Engineer: How does an antibody grip a surface where exposed hydrophobic side chains sit among acids and bases? The site is on an ABM domain-containing protein from Carbonactinospora thermoautotrophica.

Target: MKTSRDVPASPPRSTAKLRVVHLVRLHEGAEARFLEAYEQVGRQITTVQGHLSGQLCQSTEDPLQWIITSEWQAPEHYFAWLEGDGHRELVAPMHACVQESRSFRFTVRRETAS

Starting Fv: VH: EVQLQQSGPVLVKPGASVKISCKASGYTFTSPIAHWVRQSNGKSLEWIGRIITEDGQASYKHNFKDKASLTVDKSSSTAYMELHSLTSEDSAVYYCARNRLFYWGQGTTLTVSS VL: QAVVTQESALTTSPGETVTLTCRSSTGAIKSRAFTNWVQEKPDHLFTGLIAGGGKRGPGVPARFSGSLIGDKAALTITGAQTEDEAIYFCALLAGTDYVFGGGTKLTVL

Co-folded model of the target and the binder:
Amino acid sequence: MKTSRDVPASPPRSTAKLRVVHLVRLHEGAEARFLEAYEQVGRQITTVQGHLSGQLCQSTEDPLQWIITSEWQAPEHYFAWLEGDGHRELVAPMHACVQESRSFRFTVRRETAS
Amino acid sequence: EVQLQQSGPVLVKPGASVKISCKASGYTFTSPIAHWVRQSNGKSLEWIGRIITEDGQASYKHNFKDKASLTVDKSSSTAYMELHSLTSEDSAVYYCARNRLFYWGQGTTLTVSS
Amino acid sequence: QAVVTQESALTTSPGETVTLTCRSSTGAIKSRAFTNWVQEKPDHLFTGLIAGGGKRGPGVPARFSGSLIGDKAALTITGAQTEDEAIYFCALLAGTDYVFGGGTKLTVL
């Protein structure tokens, strides 16, 4: 018998899937280089344990405003990749295209699928 | 060659706050994560938290989230940890570590004594 | 919350191969990517030996290697030397947090 304070909830955040979101603004004229750099990262990241999916999205209103998003089976996969060997060199061409960015990491609490 | 230089030893009374610095040198590019760890009584290590140096977003082990505040100054390649509301149980040697825990600072001894 | 367990002490001799292990209370360690090995020598001199993926740190001798053995992570020293006498910690990435083991004191006689 649980008290009202022992309400069952979503899986612990440490075992839930992780969604990473990068809001990026590109330098003018950098789109082609950025797309190529993203594809190079994609060739490596799709081999990484726990990587589930990734998307690169362009704003419908501002062609310099983009989102890079990815989903991970659990947070440790993402943090291991982030500190992994060669990561800095792999992402450097992409970062060179970026004027400014902000990054966010979220645990997935609910999801729906069609 | 990477070097992490920490601020010197600190002796304070209970209830004080202190700020420990960790200056990195020998990098052309900043390592993406700075970690903080403490060792009490020359025994086991406790991971305190991390800060992602690009965006300044910190995360903490649960028992340290009200004890520690992590910041970074990218222009000086210096990471900081502020410790709040110190008690004698916070007396320890505090370390910064970077680049997948390969590089460690020399440690900062904190003594909290009445 | 994960608890990471290591042998408290091991003794070896110069030239011998010794293996230190690291076990998680939450289950099998599924990837070398989640485990780091750190050496503590006298006067609190900490050095990372092995990072995620089994990568040796700069200047770390080739006799050090990281692996998975069954459900555990392992640090193997092939041909131990007297200067390898130290305390060895594993650090396991569990969710968003690192969790350190209690450390193994290695004596080389």

Analyst: It has to cover the greasy parts without burying unpaired charges. Every structure and shift in binding here comes from computation, not experiment. Numbering runs sequentially along each chain. Antibody residues are called heavy or light, and unlabelled ones are the target's.

Engineer: What comes of heavy I33E + D55N with light S31K + Y98P?

Analyst: A large predicted loss, with no reliable pose to inspect. Heavy I33, in CDR-H1, originally rests against L82 and E83, so glutamate there could crowd one acid against another. Light S31 also has a hydrogen bond to Q49 at stake, so the blame stays open.

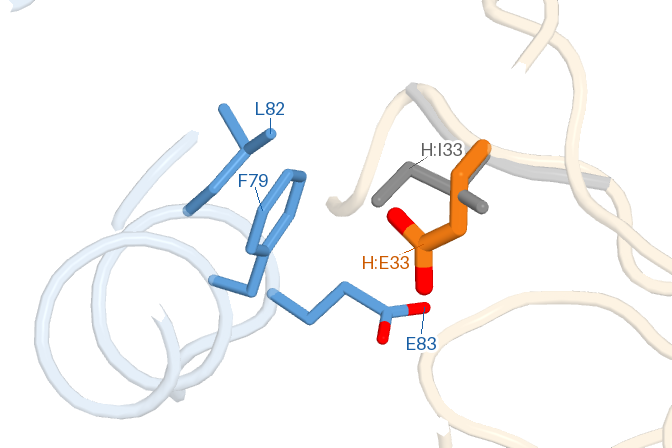
Heavy I33E overlaid on the earlier pose near F79, L82 and E83, with the old side chain gray, the new orange and the target blue. Each close-up shows one of several predicted models, with close polar atoms joined by dashes; the text follows the consensus of the predictions, so the two can differ.

Engineer: And heavy G56D with light T96E?

Analyst: This step brings a predicted gain and becomes the running best. In CDR-L3, light T96 lies against P75 and F79; glutamate keeps the F79 contact and adds a salt bridge to R105, on a target strand. That pairing is the likelier cause, since heavy 56 has no lasting contact either way.

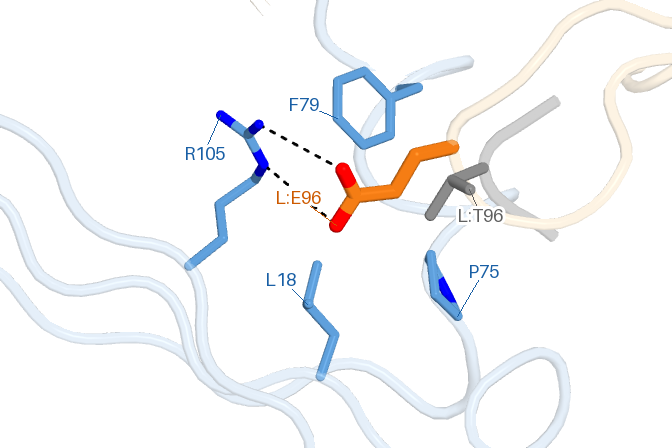
Light T96E beside L18, P75, F79 and R105.

Engineer: What about heavy Q57D with light E96P?

Analyst: The prediction is level, so neither swap stays. Light P96 touches P75 and F79 but cannot pair with R105. In CDR-H2, heavy D57 trades glutamine's hydrogen bonds to S103 and R105 for a salt bridge with R105. One acid may be standing in for the other.

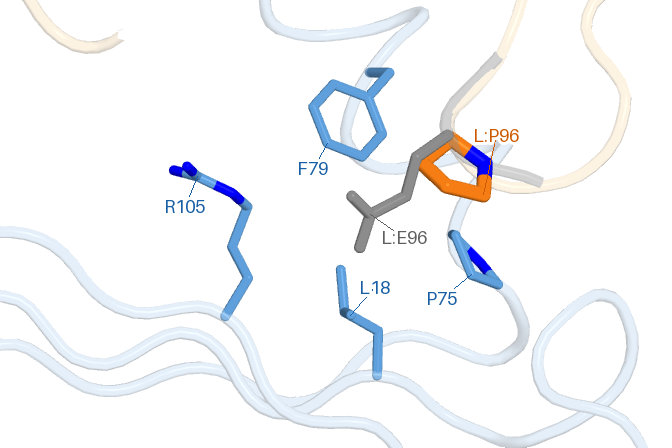
Light E96P with L18, P75, F79 and R105.

Engineer: Heavy S31E with light A94H?

Analyst: Predicted binding hardly moves, and the running best stands. Heavy E31 leans on R88 but approaches the like-charged E83, while heavy E54 loses its salt bridge to R88. Light H94 only grazes S14 and E76. These peripheral positions seem to tolerate the swaps.

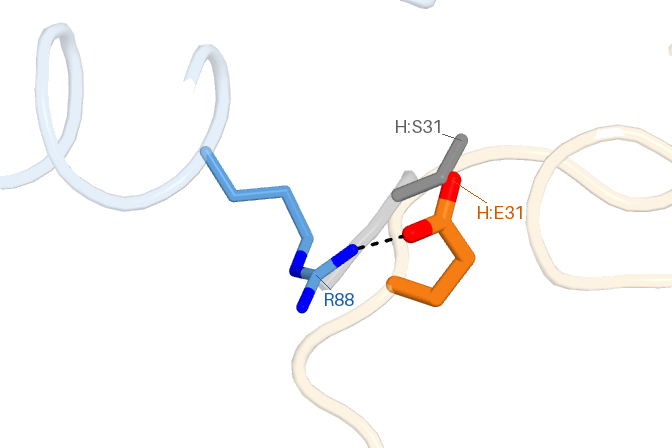
Heavy S31E near R88, with the old binder overlaid on the new pose.

Engineer: How does heavy T53S with light G95S fare?

Analyst: It gives a predicted loss and is dropped. Heavy 53 surrenders a faint contact with R88. Light S95 keeps the backbone hydrogen bond to E76 and reaches S14, but the salt bridges from heavy E54 to R88 and light E96 to R105 disappear. Replacing glycine may reshape CDR-L3.

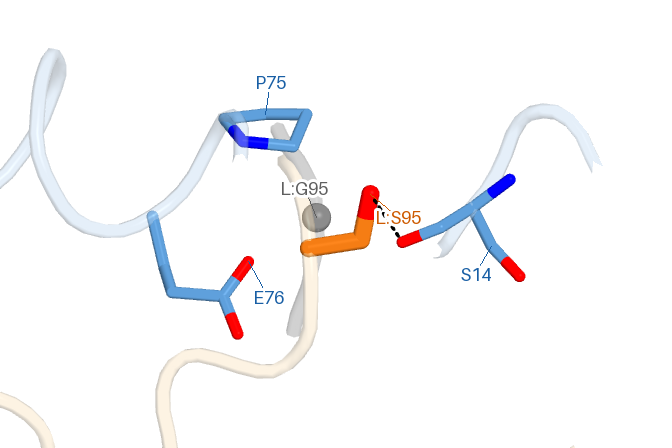
Light G95S beside S14, P75 and E76.

Engineer: Take heavy D55A + R100S with light A33Q + A94T.

Analyst: The predicted loss is large, and no dependable pose emerges. In the running best, heavy R100 of CDR-H3 lies against E83 and pairs with D85, a charge partnership serine cannot supply. Heavy D55A also removes a group that hydrogen-bonds to S103. The light alanines make only marginal contact, though any swap could contribute.

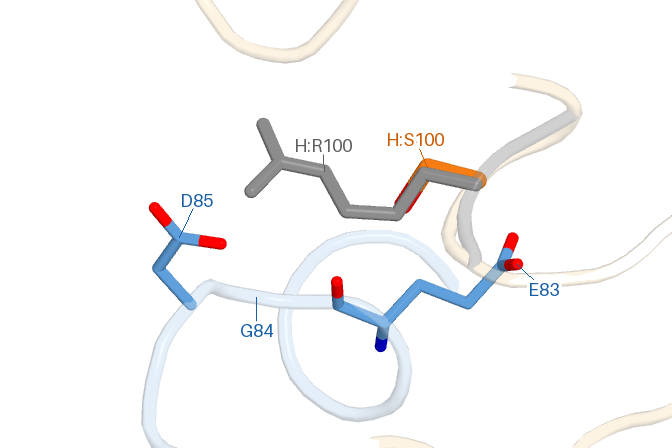
Heavy R100S overlaid on the earlier pose near E83, G84 and D85.

Engineer: What follows from heavy S31R with light L93A?

Analyst: A large predicted loss, with a shifted pose. Heavy R31 gains a salt bridge to D85 and a hydrogen bond to the G84 backbone. But light L93 covers E76, F79 and A80 on the target helix, whereas alanine reaches only E76. Losing that hydrophobic cover probably outweighs the new bonds.

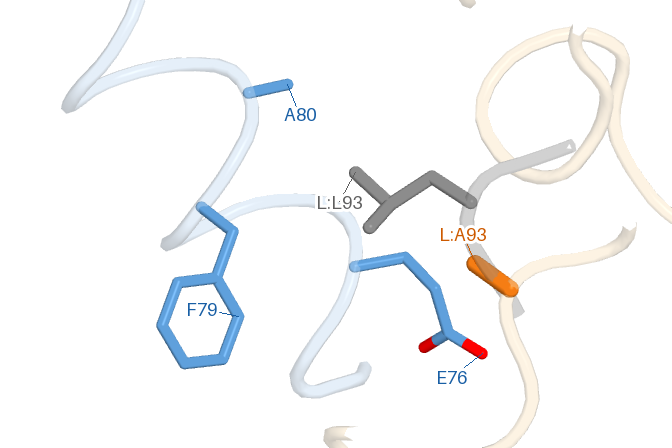
Light L93A facing E76, F79 and A80.

Engineer: Now heavy R50L with light Y98L?

Analyst: The pair yields a predicted loss. Leucine at heavy 50, in CDR-H2, still meets F79, but light 98 loses its slight touch on E83, and heavy H35 no longer packs against that acid. Arginine can lay its flat, charged end over an aromatic ring, which might matter here.

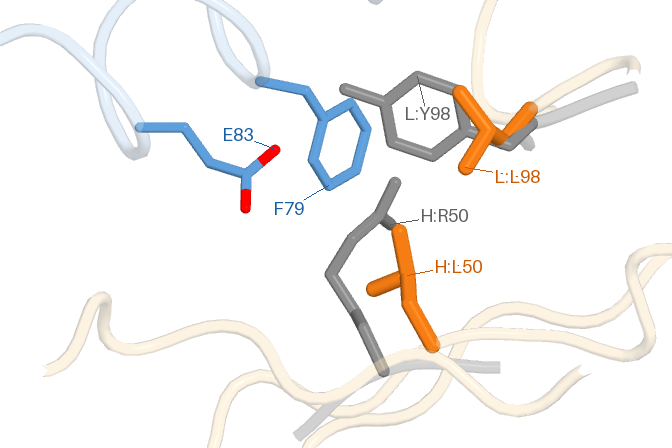
Heavy R50L and light Y98L near F79 and E83.

Engineer: And heavy P32D + R50I?

Analyst: The result is a predicted loss. Heavy D32 turns a glancing contact with R88 into a salt bridge, but heavy E54 loses its own, so R88 merely changes partners. Heavy I50 still touches F79, while the packing of heavy H35 against E83 again goes.

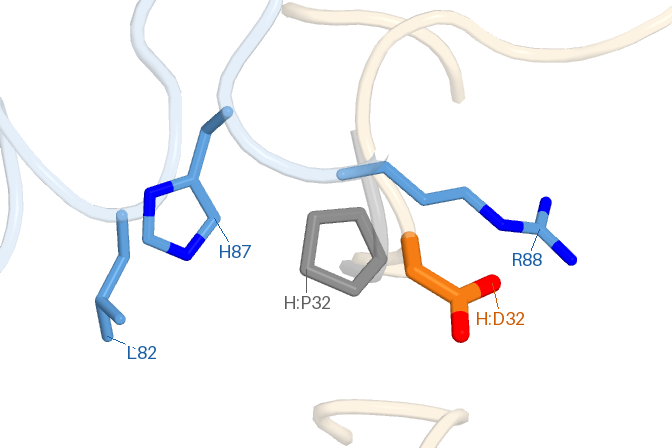
Heavy P32D beside L82, H87 and R88.

Engineer: What of heavy R50L with light S31Q?

Analyst: They produce a large predicted loss. Light Q31, in CDR-L1, preserves the hydrogen bond to Q49, and heavy L50 still meets F79. Yet light L93 comes away from F79 and A80. Perhaps the longer glutamine props the light chain off the helix, compounding the arginine's removal.

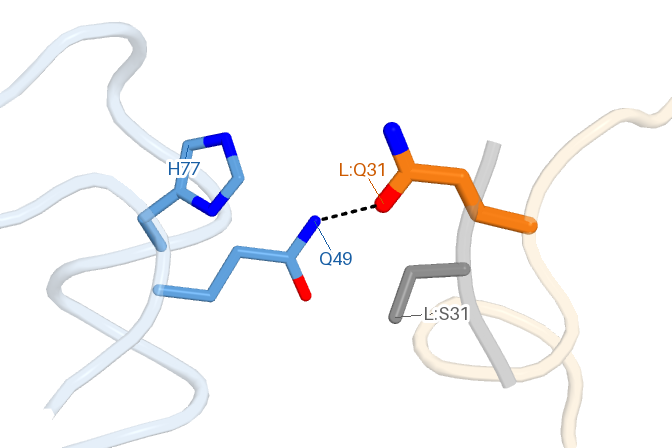
Light S31Q near Q49 and H77.

Engineer: Consider heavy P32S + D55G + Q57E with light Y98Q.

Analyst: A predicted gain makes this the running best. Heavy S32 hydrogen-bonds to H87 and the R88 backbone, and nearby heavy T30 now bonds to D85 and the backbones of G86 and H87. Removing proline may let CDR-H1 settle there. Heavy E57 pairs with R105 and hydrogen-bonds to Y78. Heavy 55 and light 98 lose contact, and light K55 loses its D85 salt bridge. No single swap can claim the credit.

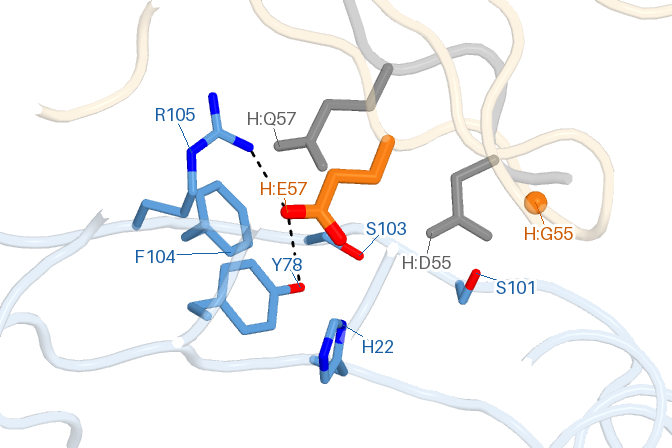
Heavy Q57E + D55G with H22, Y78, S101, S103, F104 and R105.

Engineer: How about heavy I33M with light F34Y + L93K + G95I?

Analyst: That is a large predicted loss, without a trustworthy pose. All these positions face the helix spanning E76 to E83. Lysine puts charge where leucine covers F79 and A80, tyrosine adds a hydroxyl to a contacting ring, and methionine and isoleucine alter the shape. Any might spoil the fit.

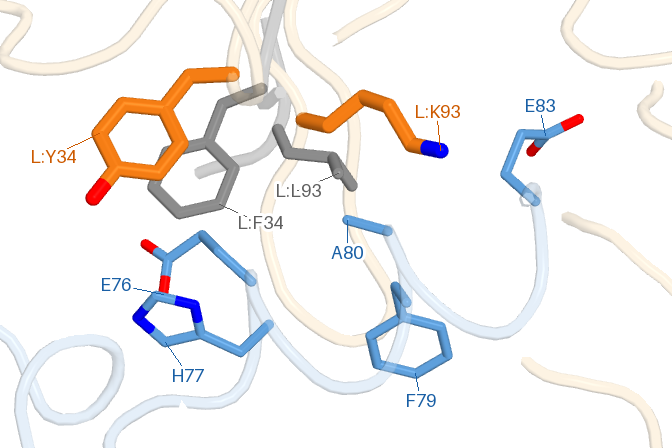
Light F34Y + L93K overlaid on the earlier pose near E76, H77, F79, A80 and E83.

Engineer: Heavy I33V with light T26R + F34L + K55F?

Analyst: The prediction shows a loss. Heavy V33 no longer reaches L82, and light L34 keeps E76 but gives up H77 and A80. Light F55 makes no contact, and heavy T30's hydrogen bonds vanish. Light R26 gains a salt bridge to E76, apparently too little to offset the thinner packing.

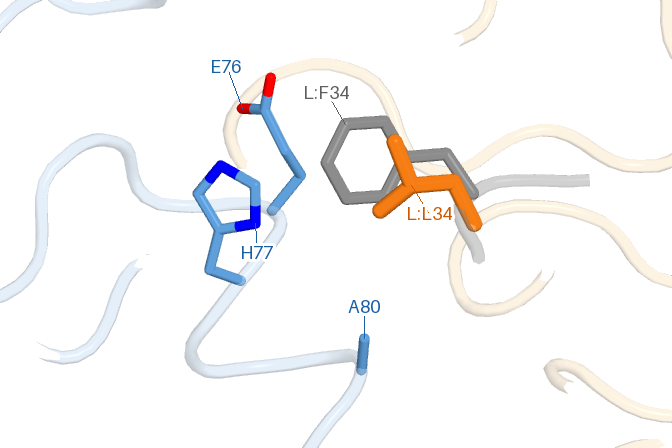
Light F34L facing E76, H77 and A80.

Engineer: What happens with heavy S32Y and light E96D?

Analyst: The predicted loss is large, and the pose moves. Heavy Y32 rests on R88 without serine's hydrogen bonds, and heavy T30's go too. The shorter light D96 keeps F79 but loses P75 and the R105 salt bridge. Too much bulk, too little reach or both could be responsible.

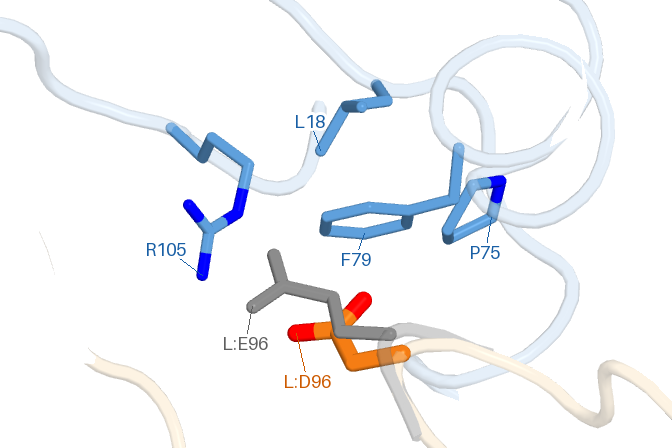
Light E96D near L18, P75, F79 and R105.

Engineer: And heavy I52T + A58T?

Analyst: These CDR-H2 swaps give a predicted gain and carry forward. Heavy T52 lets go of L82, heavy T58 keeps the backbone hydrogen bond to R105, and heavy E54 leaves R88. Heavy S32 now also nestles against H87, but the contacts don't really explain the improvement.

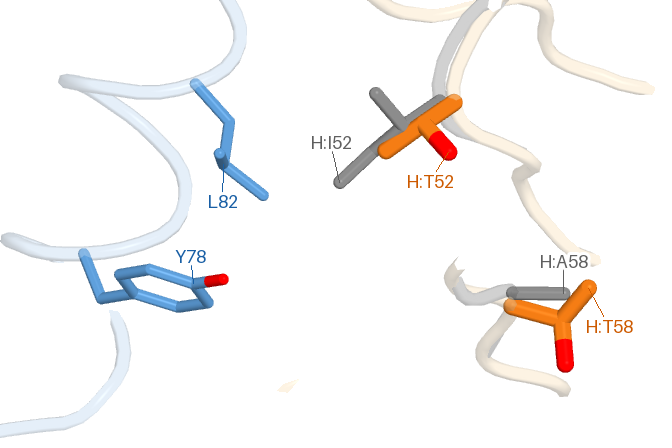
Heavy I52T + A58T near Y78 and L82.

Engineer: What about heavy R50W + D56Q?

Analyst: A predicted loss leaves the running best in place. Tryptophan still meets F79, but heavy Q56 lacks the hydrogen bond that aspartate by now makes to S101. Heavy H35 stops packing against E83, as with every replacement of heavy R50, so arginine may help seat its neighbour.

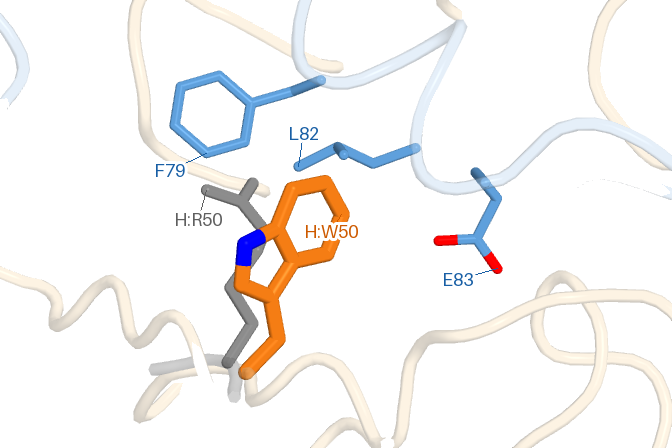
Heavy R50W beside F79, L82 and E83.

Engineer: Which design comes out best overall?

Analyst: The one carrying heavy P32S + I52T + D55G + G56D + Q57E + A58T and light T96E + Y98Q, a large predicted gain over the start.

Final Fv: VH: EVQLQQSGPVLVKPGASVKISCKASGYTFTSSIAHWVRQSNGKSLEWIGRITTEGDETSYKHNFKDKASLTVDKSSSTAYMELHSLTSEDSAVYYCARNRLFYWGQGTTLTVSS VL: QAVVTQESALTTSPGETVTLTCRSSTGAIKSRAFTNWVQEKPDHLFTGLIAGGGKRGPGVPARFSGSLIGDKAALTITGAQTEDEAIYFCALLAGEDQVFGGGTKLTVL

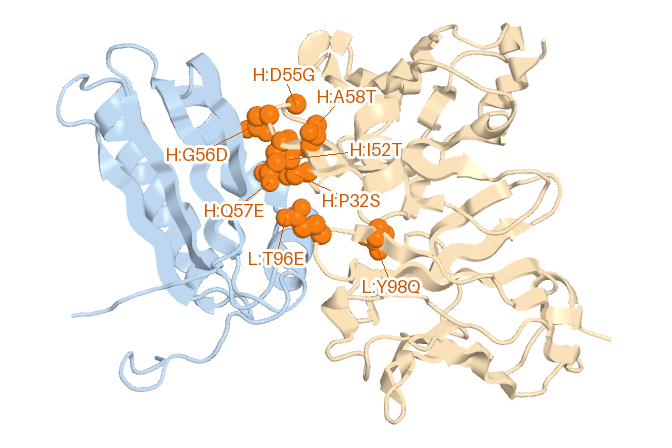
The final complex, with the target pale blue, the binder pale orange and the changed side chains as orange spheres.

Engineer: So what does this target want?

Analyst: The predictions favor full hydrophobic cover of the central helix: light F34 and L93 over A80 and its neighbours, and heavy I33 against L82 and E83. Heavy R50 meets F79, heavy H35 hydrogen-bonds to E83, and heavy R100 pairs with D85. Around that core, they favor glutamates at heavy 57 and light 96 reaching R105, and small polar residues at heavy 30 and 32 along D85 to R88.

They disfavor shrinking or charging the hydrophobic core, replacing either of those arginines, enlarging light G95 or putting bulk at heavy 32, though each was changed alongside other swaps. A new salt bridge at the rim does not appear to repay lost packing at the centre.